The site to be covered is built mostly from β-strands, with loops along its margins. Greasy side chains lie among polar ones, so a binder has to bury the former while giving the latter something in return for the water they lose. The target is a DUF6916 domain-containing protein from a Pseudomonadota bacterium, and the binder is a helical minibinder of 83 residues.

Target sequence: MIDQLQKNSFEPHLHTIFTIHPEGVEEPVEVTLVEVVGSESKAMTQFSALFKAAAGVFLPQGTYRIGHKQMGKHDLFLVPVVDTEGGADPLYQAAFSRLNNTNDKK

Starting binder sequence: MSKKELEEIEKEVQELAEKFAKGDYSEKDIEDFEKLLKKLLPYVKGYDDKTLEQIAESLKKDPRALIQYAALLFRLIKKLKSQ

Computed backbone of the complex, before any changes:
């Protein structure tokens, strides 16, 4: 079983601080959860969590251990993304998608 | 960008995102996705060509990036439709 983080796992913690623990870096990186957004279609459910870091932070794409006071520790695949509002602070996204309940199985 | 164009792009993104979620996609699907990125990313304030190159390189190295950048495109389309 993959223990599934859901959109509502993150929503209560909007605007709170998470810690990212990159390998080879002794100090954790603090990021703030700034957005949780989802979309659904007939075929697919997806959501993403968006984390803002301080200027000058650079995290290459990869899987990171992320901690939060209430959520505990989770391994999340993060990618750097552009701020669609044009802000300069670095943003990192964890996106989750699943196929909806299809009956096209054999 | 017109509303009609956004709706057409949204349909294309949706079709590719479903292929990516199934794990059933080809190199051509990745190339088609990169073309959609090129159409949409210039509408992000502060965009530069380096960002597109980094995203394209990411897509080649790790298929998990496909799902992530599909989510980015959905967010961009939603924003553009609300303007």
């Amino acid at each position: 079983m993959i223990d599934q983080l859901q959109k509502n796992s993150f929503e209560p913690h909007l605007h709170t601080i998470f810690t990212i623990h990159p390998e080879g870096v002794e100090e954790p990186v603090e990021v703030t959860l700034v957005e949780v957004v989802g979309s659904e279609s007939k075929a697919m459910t997806q959501f993403s969590a968006l984390f803002k870091a301080a200027a000058g932070v650079f995290l290459p794409q990869g899987t990171y251990r992320i901690g939060h006071k209430q959520m505990g520790k989770h391994d999340l695949f993060l990618v750097p993304v552009v701020d669609t509002e044009g802000g300069a602070d670095p943003l990192y996204q964890a996106a989750f998608s699943r196929l909806n309940n299809t009956n096209d199985k054999k | 960008m017109s509303k009609k164009e956004l709706e057409e792009i949204e349909k294309e993104v949706q079709e590719l995102a479903e292929k990516f979620a199934k794990g059933d996609y080809s190199e051509k699907d990745i190339e088609d996705f990169e073309k959609l990125l090129k159409k949409l990313l210039p509408y992000v304030k502060g965009y530069d060509d380096k960002t597109l190159e980094q995203i394209a390189e990411s897509l080649k190295k790790d298929p998990r990036a496909l799902i992530q950048y599909a989510a980015l495109l959905f967010r961009l389309i939603k924003k553009l439709k609300s303007q």

All structures here are modeled, and every verdict on binding is a prediction drawn from them rather than a measurement. Each candidate carries one or more mutations made on the running best, which at first is the starting binder.

The first candidate is R75Q. Binder Arg75, on helix 4, lies against target Val37 and Leu50 and hydrogen bonds to Gln93. R75Q leaves the design a far weaker predicted binder, and it is dropped. The model cannot place this variant with confidence, so there are no new contacts to read. Possibly the shorter, polar glutamine fails to cover the hydrophobic patch that arginine's long side chain reaches.

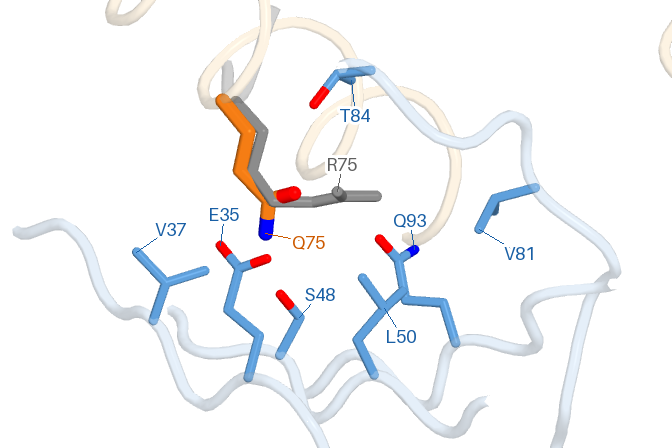
R75Q, laid onto the earlier design's pose, near target Val37, Leu50 and Gln93, with the old side chain gray, the new one orange and target residues blue. Only one of the repeated predictions is pictured each time, with dashes for its possible hydrogen bonds; the text follows the consensus of the predictions, so the two can differ.

Next is F74L, also on helix 4, where the binder's Phe74 rests against target Gln46. On this prediction, F74L would make binding stronger, and it becomes the running best. Leu74 only grazes Gln46. Binder Arg75 trades its hydrogen bond to target Gln93 for a salt bridge with Glu35, and binder Val44 leaves target Val82. The local contacts do not explain the gain, though a smaller side chain may let the helix settle differently.

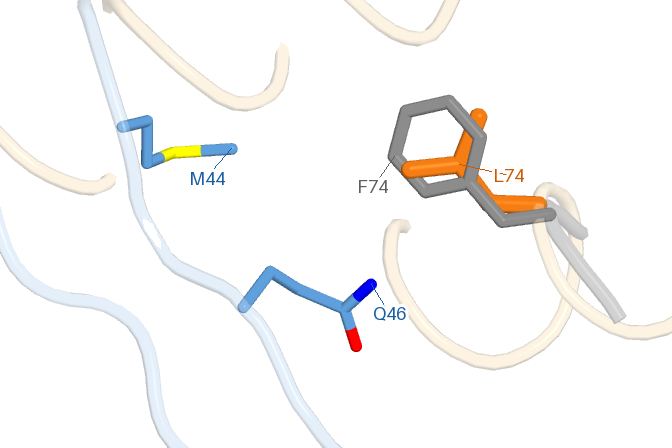
F74L beside target Met44 and Gln46.

L72Y replaces a helix 4 leucine that contacts target Val81. The calculations indicate that L72Y favors complex formation, and it is carried forward. Tyr72 spans target Val81, Val82 and Thr84 and hydrogen bonds to the Val82 backbone. Nearby, binder Tyr47 gives up its own bond to that backbone, and binder Val44 shifts from target Thr84 back to Val82. The broad ring probably fits this junction of strand and loop better than leucine does.

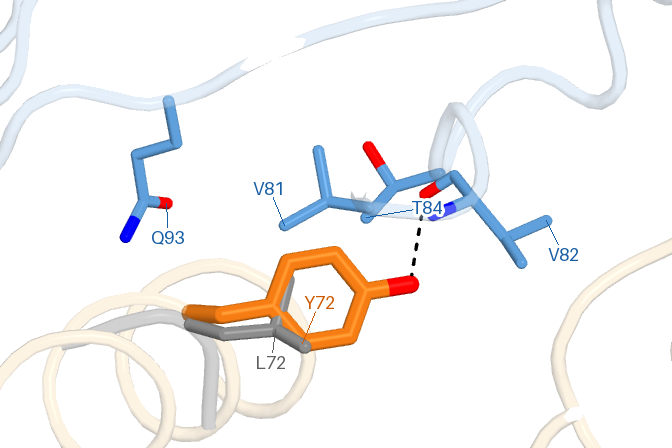
L72Y with target Val81, Val82, Thr84 and Gln93.

A65P and L76Q come together on helix 4. Binder Ala65 makes only glancing contact with target Gln61 and Phe77, while binder Leu76 leans on target Thr84. Swap in this pair and the design ends up a much weaker predicted binder, so neither is kept. No reliable pose emerges. Proline lacks a backbone NH and could distort the helix, and glutamine could spoil a nonpolar contact, but the two effects cannot be separated.

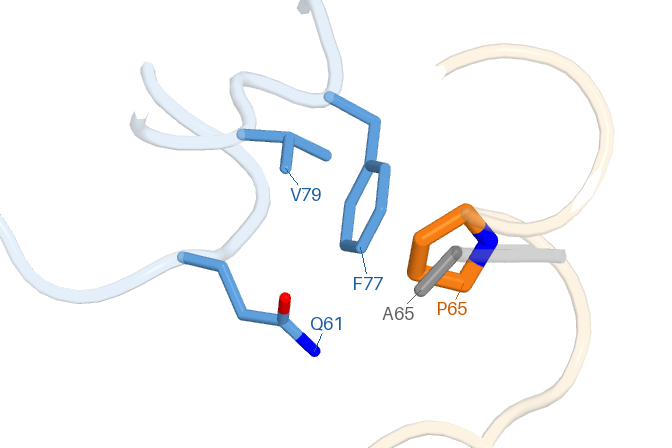
A65P with target Gln61, Phe77 and Val79.

Y72H changes the binder tyrosine that covers target Val81, Val82 and Thr84 and bonds to the Val82 backbone. It leaves the design about an equally good binder in the model, and Tyr72 stays. His72 holds only the Val81 contact, while binder Arg75 and Lys79 form salt bridges with target Asp83 and Glu35, respectively. The tyrosine's hydrogen bond therefore looks dispensable: either a flat ring against Val81 is enough, or the new salt bridges make up the difference.

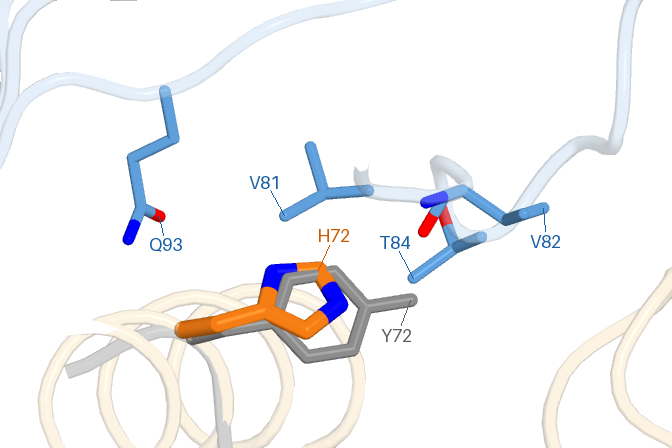
Y72H with target Val81, Val82, Thr84 and Gln93.

On helix 1, E18Q removes the charge from binder Glu18, which sits against target Ala43. On this prediction, E18Q would make binding essentially no different, and the running best stands. Gln18 touches target Met44 as well as Ala43. The glutamate has no salt bridge with the target to lose, which may be why its neutral counterpart serves about as well.

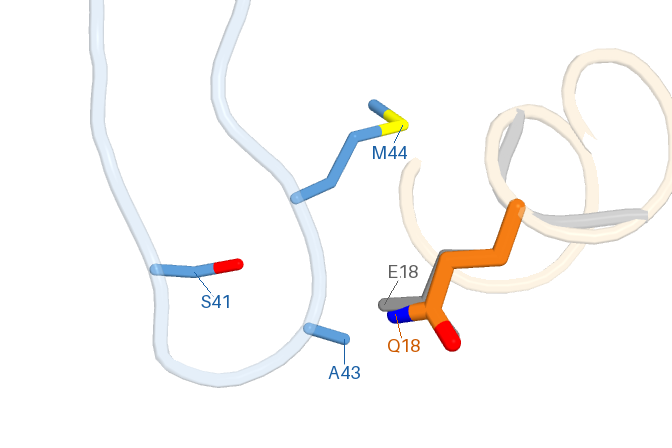
E18Q near target Ser41, Ala43 and Met44.

I67N puts a polar side chain on helix 4 where binder Ile67 meets target Ser97. The calculations indicate that I67N is roughly neutral toward complex formation, and it is not adopted. Asn67 hardly reaches Ser97. A contact between isoleucine and a small polar serine probably buries little hydrophobic surface, so loosening it costs little.

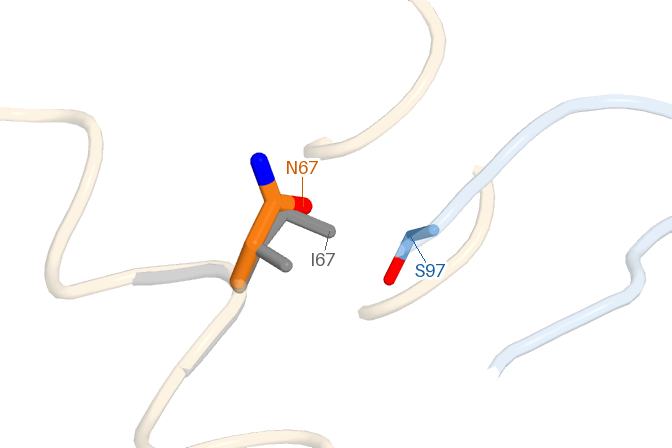
I67N beside target Ser97.

The next candidate pairs E18K with A21R on helix 1. Binder Glu18 touches target Ala43, and binder Ala21 touches target Leu99. Swap in both and predicted binding ends up weaker, so the pair is discarded. Lys18 finds no lasting partner, Arg21 moves onto target Met44 and Ser97, and binder Lys22 loses its contact with target Leu99. Uncovering that leucine is a plausible cost, as is crowding positive charges on one helix face, but neither mutation can be blamed alone.

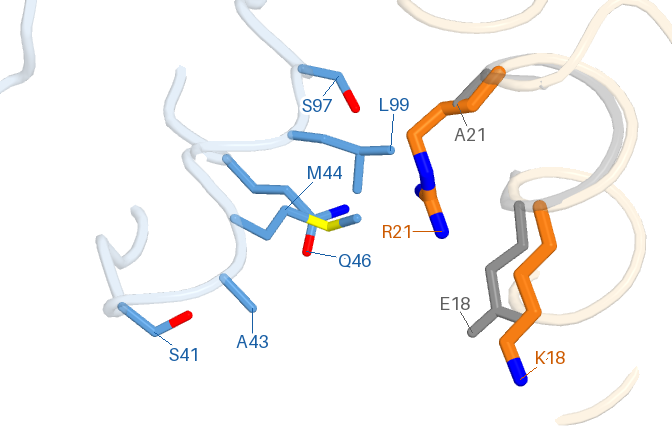
A21R and E18K with target Ala43, Met44, Ser97 and Leu99.

T51F on helix 3 arrives with K79R on helix 4. Binder Thr51 just brushes target Val82, while binder Lys79 lies along target Thr84 and Glu85 and bonds to the Thr84 backbone. The pair leaves the design a far stronger predicted binder, and this is the new running best. Phe51 covers target Val81 and Val82, and Arg79 forms a salt bridge with Glu85. Binder Gln54 also gains contact with target Pro80, including a backbone hydrogen bond. Burial of the valines and the charge pairing could both contribute, in unknown shares.

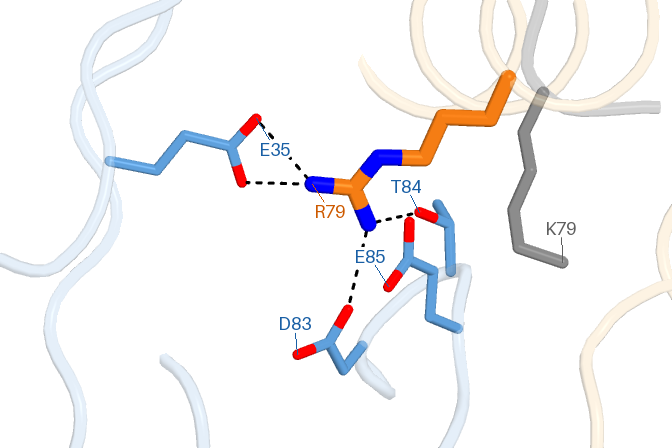
K79R with target Glu35, Asp83, Thr84 and Glu85.

R75F replaces the binder arginine that now contacts target Val37 and Leu50 and bonds to Gln93. On this prediction, R75F would leave binding about the same, and Arg75 is retained. Phe75 keeps Val37 and Leu50 covered and touches target Glu35, without the Gln93 bond, while binder Lys78 gains a bond to the target Gly38 backbone. Set beside the earlier glutamine result, this suggests that position 75 depends more on bulk over the hydrophobic patch than on positive charge.

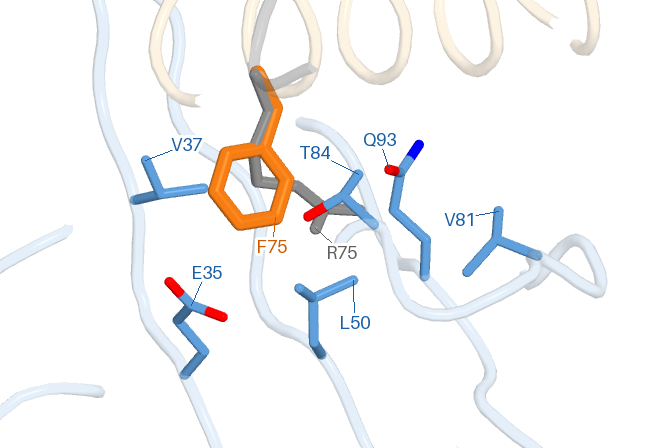
R75F with target Glu35, Val37, Leu50 and Gln93.

E18R, A65R and Y69D make up the next candidate. Binder Glu18 contacts target Ala43, and binder Ala65 skims target Gln61 and Phe77. Binder Tyr69, on helix 4, lies over target Val79 and Val81 and bonds to the Pro80 backbone. The calculations indicate that this set strongly disfavors complex formation, and it is rejected. Arg18 reaches target Met44, and Arg65 bonds to Gln61 and touches Val79, but Asp69 makes no stable contact. The bond from binder Gln54 to target Pro80 also goes. A short carboxylate in place of a ring over two valines is the likeliest cause, although Y69D is not tested alone.

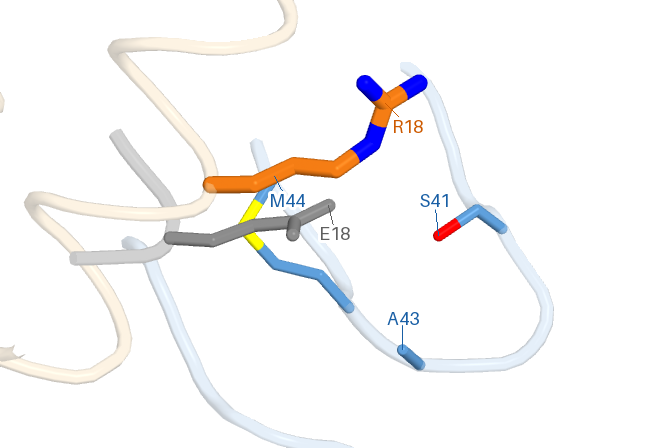
E18R near target Ser41, Ala43 and Met44.

Q54V and R64F each replace a hydrogen bond donor. Binder Gln54, on helix 3, bonds to the target Pro80 backbone, and binder Arg64, on helix 4, bonds to target Thr63 while lying against Phe77. Swap in these two and the modeled binding ends up far weaker, so the running best holds. Val54 scarcely reaches Pro80, and Phe64 keeps only the Phe77 contact. Binder Gln68 also loses its bond to the target Phe77 backbone. The nonpolar replacements appear to give up hydrogen bonds without adding useful packing.

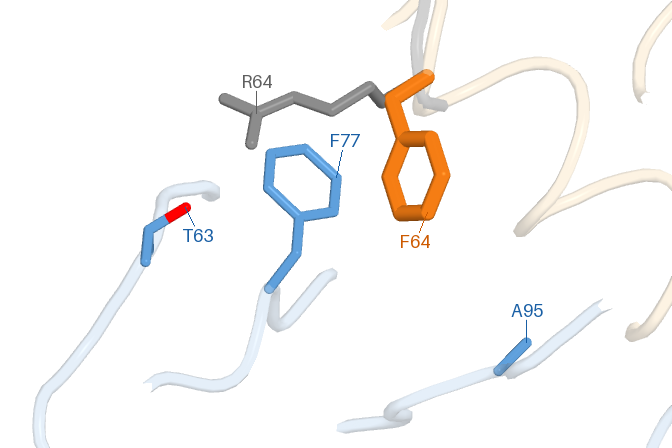
R64F with target Thr63, Phe77 and Ala95.

K45R alters a binder loop lysine at the fringe of target Thr84, Glu85 and Gly86. It leaves the design about as good a predicted binder as before, and Lys45 stays. Arg45 brushes the same residues, along with target Gly87. The charge is unchanged and neither side chain engages firmly, which probably accounts for the tie.

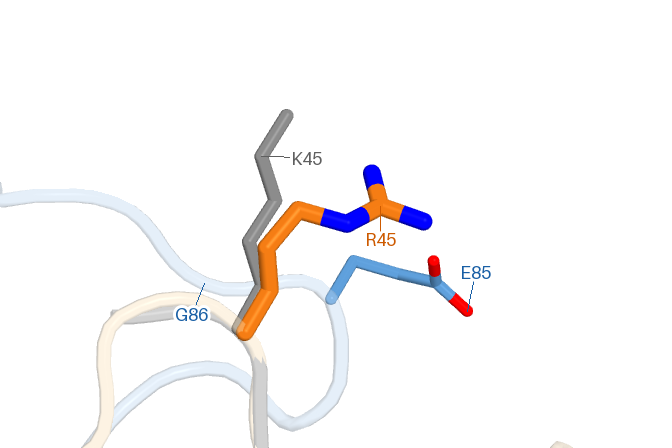
K45R near target Glu85 and Gly86.

F51Y, R64Q and A65G are tried together. Binder Phe51 covers target Val81 and Val82, binder Arg64 engages target Thr63 and Phe77, and binder Ala65 lightly touches target Gln61 and Phe77. On this prediction, the three would make binding far weaker, and none is kept. Tyr51 retains both valines and adds a bond to the Val82 backbone, but Gln64 keeps Phe77 without the Thr63 bond, and Gly65 only grazes Phe77. Binder Gln54 lets go of target Pro80, and binder Arg75 loses its bond to target Gln93. These losses, perhaps with glycine loosening the helix, seem to outweigh the added bond.

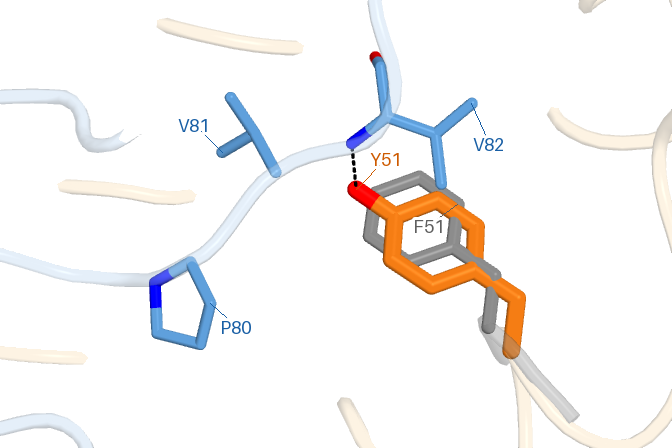
F51Y with target Pro80, Val81 and Val82.

A21I, S58Y and A71I enlarge side chains on helices 1, 3 and 4. Binder Ala21 touches target Leu99, and binder Ser58 bonds to target Gln61 through both backbone and side chain. Binder Ala71 is only just within reach of target Gln46, Ser48, Gln93 and Ala95. The calculations indicate that this set favors complex formation, and it becomes the running best. Ile21 spans target Met44, Ser97 and Leu99, Tyr58 keeps the backbone bond and lies against target Gln61 and Pro80, and Ile71 meets Gln46 and Ala95. Better filling of gaps is the likely reason, with no single mutation isolated. The gain comes even though binder Gln54 and Gln68 lose their bonds to the target Pro80 and Phe77 backbones, so those bonds seem replaceable.

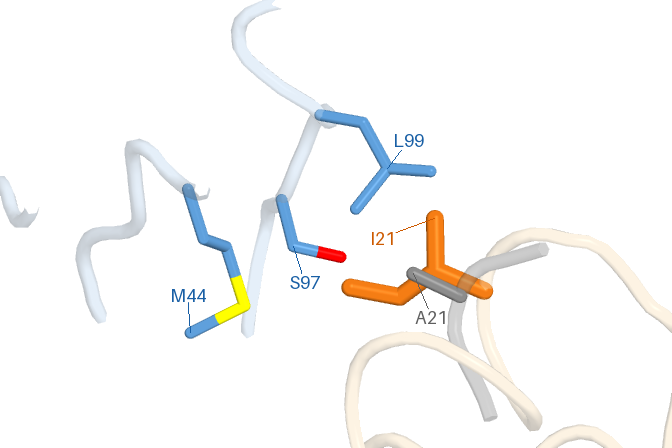
A21I with target Met44, Ser97 and Leu99.

Another candidate combines Q54M, D62N and A65G. Binder Gln54 now rests on target Phe58, the binder's loop residue Asp62 contacts target Phe77, and binder Ala65 skims target Gln61 and Phe77. Swap in all three and the design ends up a weaker predicted binder, so they are set aside. Met54 touches target Pro80 as well as Phe58, while Asn62 and Gly65 keep their predecessors' contacts. Binder Phe51 and Gln68 even gain contacts, so the interface does not explain the decline. Glycine's flexibility or the loss of the aspartate's charge might unsettle the start of helix 4.

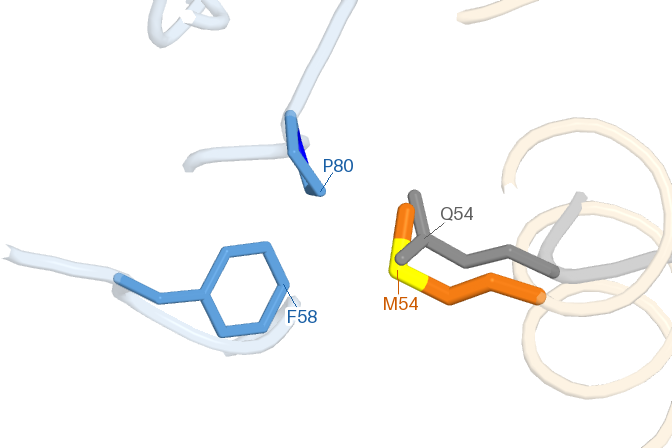
Q54M with target Phe58 and Pro80.

The best design overall carries A21I, T51F, S58Y, A71I, L72Y, F74L and K79R. It is predicted to bind far better than the starting binder, and its interface is modeled with confidence.

Final binder sequence: MSKKELEEIEKEVQELAEKFIKGDYSEKDIEDFEKLLKKLLPYVKGYDDKFLEQIAEYLKKDPRALIQYAIYLLRLIKRLKSQ

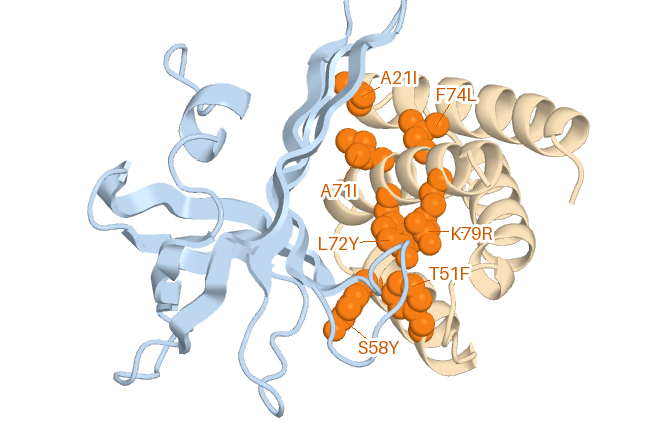
The whole final complex, with the target pale blue, the binder pale orange and the side chains that differ from the start as orange spheres.

Against this target, the predictions favor aromatic cover over Val79, Val81 and Val82, supplied by binder Phe51, Tyr69 and Tyr72, with histidine about as good at position 72. Binder position 75 calls for a large side chain, arginine or phenylalanine, over target Val37 and Leu50. Isoleucines at binder positions 21 and 71 and tyrosine at 58 are favored as a group, while leucine is preferred to phenylalanine at 74.

Polar contacts accompany this packing in the favored design. Binder Arg64 bonds to target Thr63, and binder Arg79 pairs with target Glu85. Binder Gln68 bonds to target Gln93 and the Ala95 backbone, though it is never mutated and its contribution is untested. Binder positions 18, 45 and 67 tolerate the single mutations tried. The predictions argue most directly against glutamine at binder position 75. With less certainty, since these mutations come in combinations, they also favor avoiding aspartate at 69, added positive charges at 18 and 21, replacement of Arg64, and proline or glycine in place of Ala65.